The target is a putative pre-16S rRNA nuclease from the Microgenomates group.

Target sequence: MRILGIDFGIAKIGLAITDNSLAQPLGVIKNHRETLNKIIQIIEQEGIERIVIGVSEGEIGQKAQEYGQRLKETTSLEVFFQDETLTTKEAIAKMIEAGKRKKYRQEKEDAFAAAIILQAYLDKQNV

Starting nanobody, numbered sequentially along the chain: QVQLVESGGGLVQAGGSLRLSCAASRSLSDFSSMGWYRQAPGKQRELVADILITGVTDYADSVKGRFTIARDNAKNTAYLQMNSLKPEDTAVYYCNALYRRDIGLSLWGQGTQVTVSS

Folding the sequences together gives this model.
């Protein structure tokens, strides 16, 4: 099953995709009015069957849920909301810090966050 | 060891064109995205153009319609075609690639200077 993971942000959206059962970072795109069509293009081209969106509390989490409803209405795909736990947030922070060490300067941290969110969803499916 | 090597920069008159190349030392299928960032003196580095392994592209608003990103998997190379160049496009241009399987890893080239004279 091909699943798209989304780390929703006001300015940028991080994307991840499954390859079998392992979440992989896909990329980061700007969040503006054309972005929904780009995500629909990915869904069609990659044969996405399910969408997972990370949600947190507060206004950003509400906007993420609204974005998920728009995707459901437009694509007719199942959209699942993955609550960001303390453990998930710690894993994202650790991965970002590891990438900032001497070897590499990072960009596209939101794609790593999307991959961690999607992997947390996949791990729950196996419990 | 994976390397990204930029080429194609230089001095050009306003209204002119340049094509930047970013050659990778391994297959482009190892990267989920490749793109170009630029940094002018005294400014923050900004995204110019990005292409995902899916073919989806993303451009800075300031370059839309003038710049085109593409990749050639057979040559392990990404290209940035820059048309209708303006003095404001003057910057060092860096190629970036995001690893497909290694969370936390991306690669940077050394940068290539683009200078657009009025």

Every structure and binding outcome here comes from computation, not experiment.

## Variant 1: V56M

The sequence containing V56M, in CDR2, is predicted to bind far more loosely than the starting design. The valine rests against the target's helical residues K38, Q41 and I42. With methionine, no reliable complex emerges, perhaps because the longer side chain does not fit.

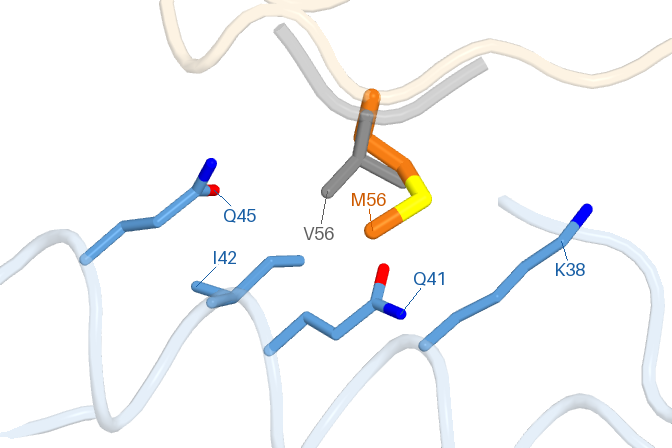
V56M near K38, Q41, I42 and Q45, with the old side chain gray, the new one orange and target residues blue. In every panel, a dashed line is a polar contact in that particular model; some don't hold up in repeat predictions, and the text doesn't count them.

## Variant 2: Y99S and G104S

Compared with the running best, the binder carrying Y99S and G104S in CDR3 shows a large predicted loss of affinity. Y99 only grazes target P25, while G104's backbone hydrogen-bonds to target Q106. The variant cannot be placed confidently, and either mutation might disturb the loop's shape.

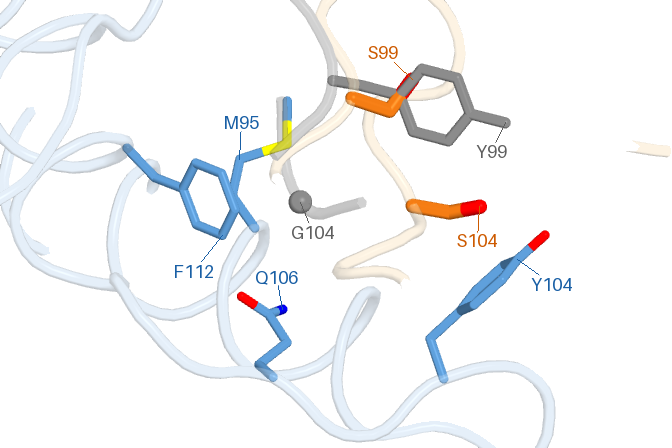
Y99S and G104S laid onto the earlier pose, with target M95, Y104, Q106 and F112.

## Variant 3: I53R and R101K

With I53R in CDR2 and R101K in CDR3, modelled binding is stronger, and both mutations carry forward. I53 hardly reaches target L26, whereas arginine lies against it and forms a salt bridge with target E46, despite the target's positive R2 nearby. Binder T54 loses its L26 contact. Position 101 only brushes target Q24 either way, so R53 is the likelier contributor, though it is not tested alone.

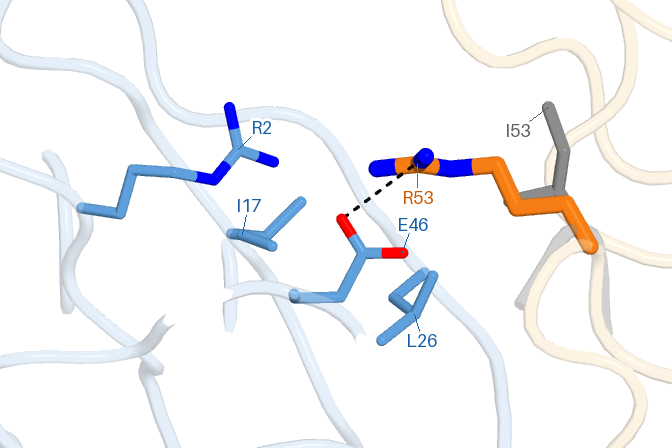
I53R with target R2, I17, L26 and E46.

## Variant 4: S33Q

The S33Q variant is predicted to bind more strongly and becomes the running best. This CDR1 serine hydrogen-bonds to target K108. Glutamine keeps that bond, touches target G27 and adds a hydrogen bond to the backbone of target V28. Its longer reach seems to tie two parts of the site together. Binder L52 and S106 also gain contacts.

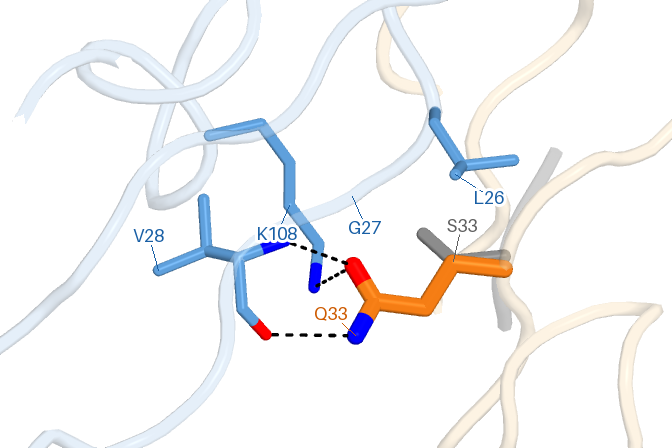
S33Q with target L26, G27, V28 and K108.

## Variant 5: T54I and I103F

The modelled complex with T54I in CDR2 and I103F in CDR3 holds far less tightly than the running best. Isoleucine meets the same target residues as threonine: I42, Q45 and E46. F103 turns glancing contacts into firmer ones with target F112 and I116. However, binder R45 loses a salt bridge to target E107, and binder L52 and R53 lose nonpolar contacts. The added bulk may unsettle the fit, but neither mutation can be singled out.

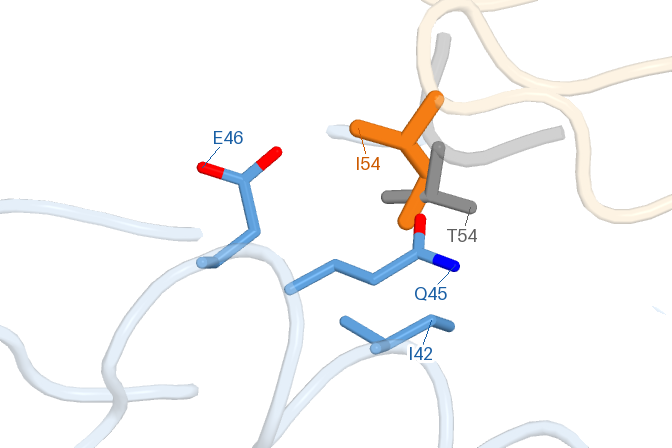
T54I with target I42, Q45 and E46.

## Variant 6: S32N and L98M

The sequence containing S32N in CDR1 and L98M in CDR3 is expected to bind much more loosely. S32 hydrogen-bonds to the target backbone at both P25 and L26, while asparagine keeps only the P25 bond. M98 reaches target G27 but gives up leucine's contact with F112. Either loss could matter.

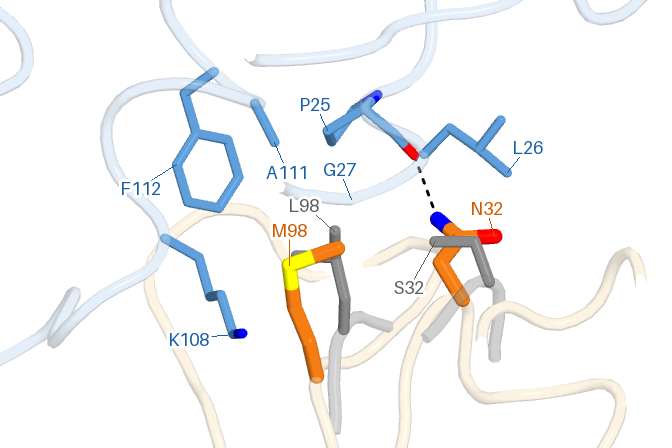
S32N and L98M with target P25, L26, G27, K108 and F112.

## Variant 7: R53K

Relative to the running best, the binder carrying R53K loses predicted affinity. Lysine keeps the positive charge and the contact with target L26, but the salt bridge to E46 disappears. Arginine's longer reach and broader charged tip probably suit this gap better.

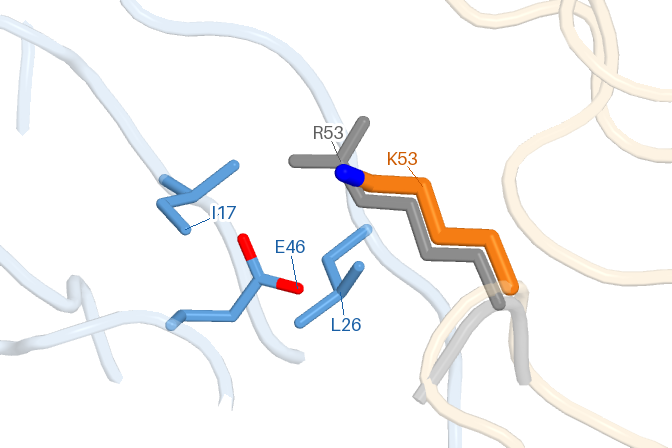
R53K with target I17, L26 and E46.

## Variant 8: L52S

In the L52S variant, computed binding is far weaker. This CDR2 leucine nestles against the target's I29 and I42, and serine yields no dependable binding arrangement. A small polar side chain presumably leaves that hydrophobic patch uncovered.

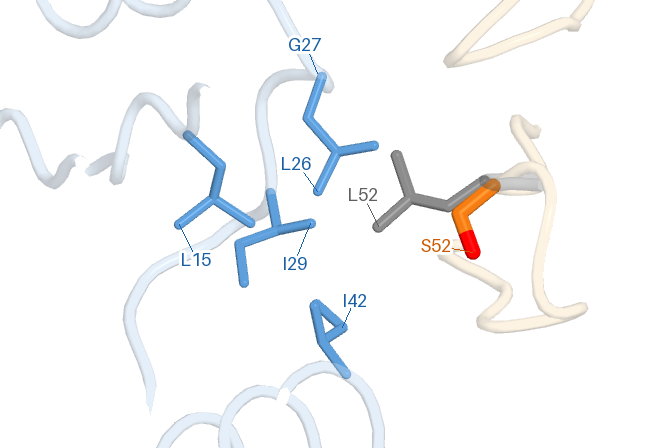
L52S laid onto the earlier pose, with target L26, I29 and I42.

## Variant 9: S32D

The S32D variant appears, by prediction, to bind much less strongly. Aspartate still touches target L26 but loses both of serine's hydrogen bonds to the target backbone. A likely reason is that a hydroxyl can donate a hydrogen bond to a backbone carbonyl, while a charged carboxylate cannot. Binder R100 also loses its links to target D19 and Q24.

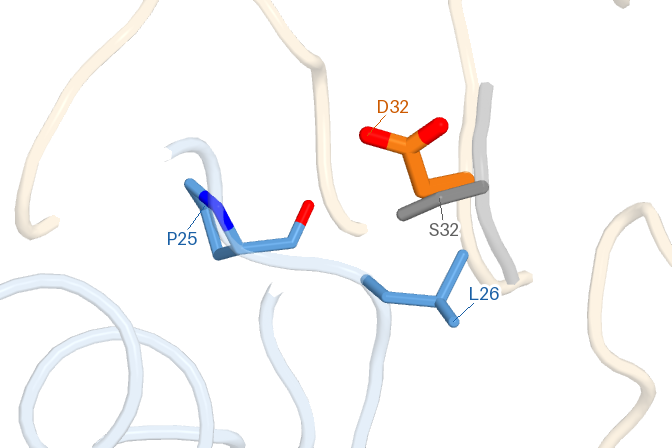
S32D with target P25 and L26.

## Variant 10: T57Y

The complex with T57Y, in CDR2, is predicted to be less tight than the running best. Both residues hydrogen-bond to target K38 through their backbone, so the ring adds no contact. Next door, binder D58 swaps a hydrogen bond to target K30's backbone for one to H32, and binder V56 loses touch with target Q41. The cost seems indirect.

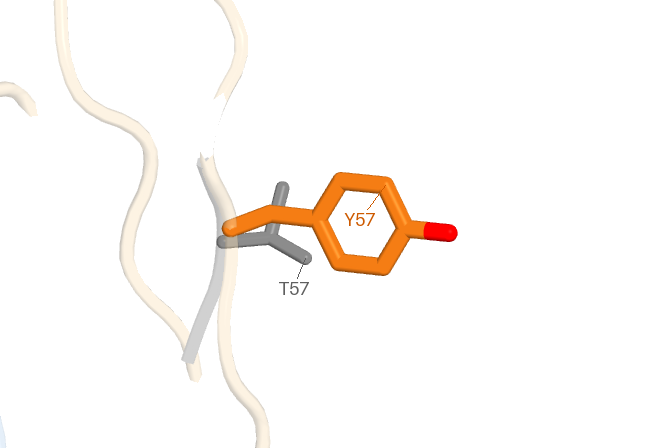
T57Y, with no target residue close enough to be drawn.

## Variant 11: S106E

The sequence containing S106E, in CDR3, binds more tightly in the model and becomes the running best. Serine hydrogen-bonds to the target backbone at Y104 and Q106. Glutamate instead lies along target Q106, E107 and K108, bonding to the backbone of the last two. Its carboxylate probably suits the backbone NH groups there. Binder Y37, in the framework, gains a hydrogen bond to K108, although a few contacts elsewhere are lost.

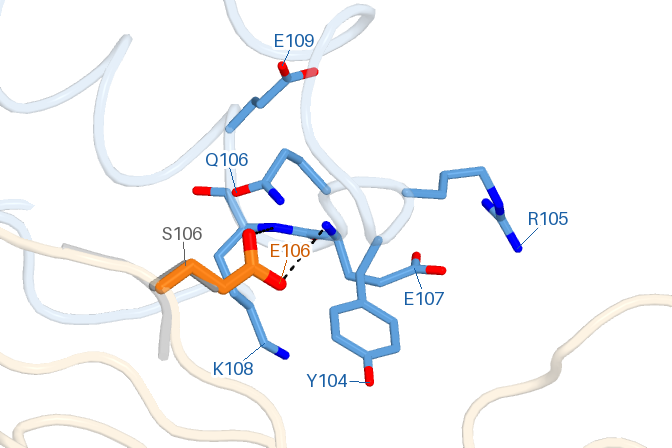
S106E with the target stretch from Y104 to E109.

## Variant 12: N96E and E106H

Against the running best, the binder carrying N96E and E106H in CDR3 shows a drop in predicted affinity. N96 scarcely meets target K108, whereas E96 forms a salt bridge with it. H106 hydrogen-bonds to target Q106 but loses the backbone bonds to E107 and K108, and binder Y37 loses its bond to K108. The new salt bridge apparently cannot make up for these losses.

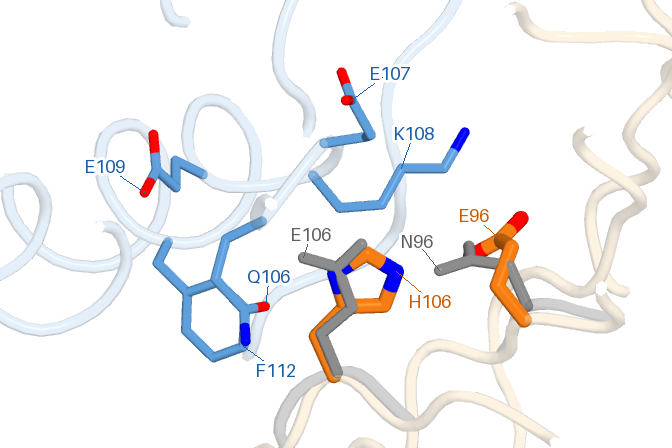
N96E and E106H with target Q106, E107 and K108.

## Variant 13: L52E

In the L52E variant, predicted binding is far weaker, and no trustworthy complex is found. Glutamate puts a charge where leucine covers target I29 and I42. Together with the serine result, this suggests the position needs a hydrophobic side chain.

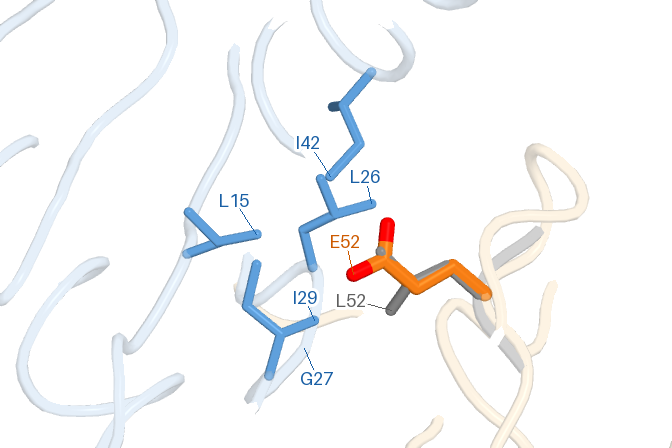
L52E laid onto the earlier pose, with target L26, I29 and I42.

## Variant 14: D50G and D58S

The variant with D50G and D58S, both in CDR2, is expected to bind far less strongly. D50 forms a salt bridge with target K108. D58 forms another with target K38, touches I29 and K30, and hydrogen-bonds to K30's backbone. Without both acids the binder's placement is uncertain, plausibly because these lysines lose their partners.

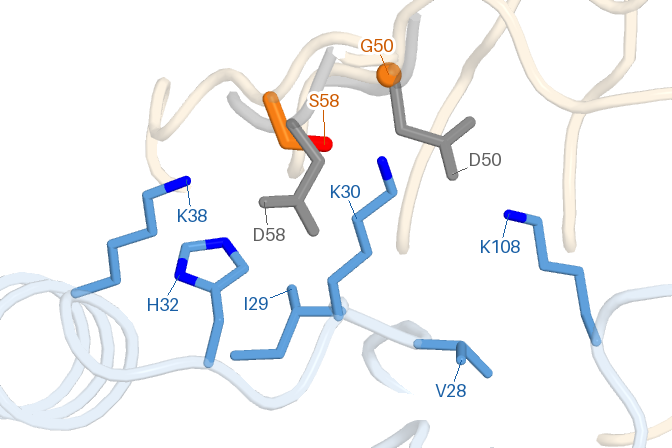
D50G and D58S laid onto the earlier pose, with target I29, K30, K38 and K108.

## Variant 15: S32F and L98W

The computed complex with S32F and L98W is much less tight than the running best. F32 spreads across target P25, L26, G27 and F112 but forfeits serine's hydrogen bonds. W98 keeps target F112 and trades P25 for Y104 and K108. The binder shifts, and its L52 leaves target I42, suggesting that two large rings are too much here.

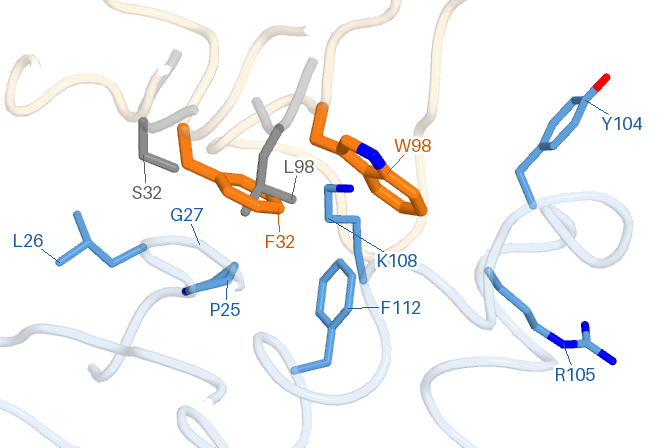
S32F and L98W with target P25, L26, G27, Y104, K108 and F112.

## What this target wants

The best design combines S33Q, I53R, R101K and S106E. It has a confidently modelled interface and is predicted to bind far better than the start.

Final sequence: QVQLVESGGGLVQAGGSLRLSCAASRSLSDFSQMGWYRQAPGKQRELVADILRTGVTDYADSVKGRFTIARDNAKNTAYLQMNSLKPEDTAVYYCNALYRKDIGLELWGQGTQVTVSS

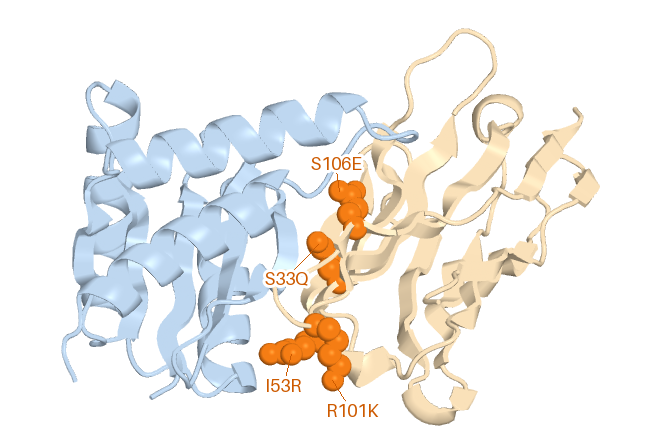
The final complex, with the target pale blue, the binder pale orange and the mutated side chains as orange spheres.

The predictions favor side chains that hydrogen-bond to the target's backbone: serine at binder position 32 for P25 and L26, glutamine at 33 for V28, and glutamate at 106 for E107 and K108. They favor hydrophobic leucine at 52 against target I29 and I42, compact valine at 56, and arginine over lysine at 53 to reach target E46. Binder D50 and D58, facing target K108 and K38, and L98, against target F112, also look worth keeping, though each is changed only alongside another mutation.

The predictions argue against polar residues at binder position 52, methionine at 56, tyrosine at 57, and trading backbone hydrogen bonds for extra bulk or charge.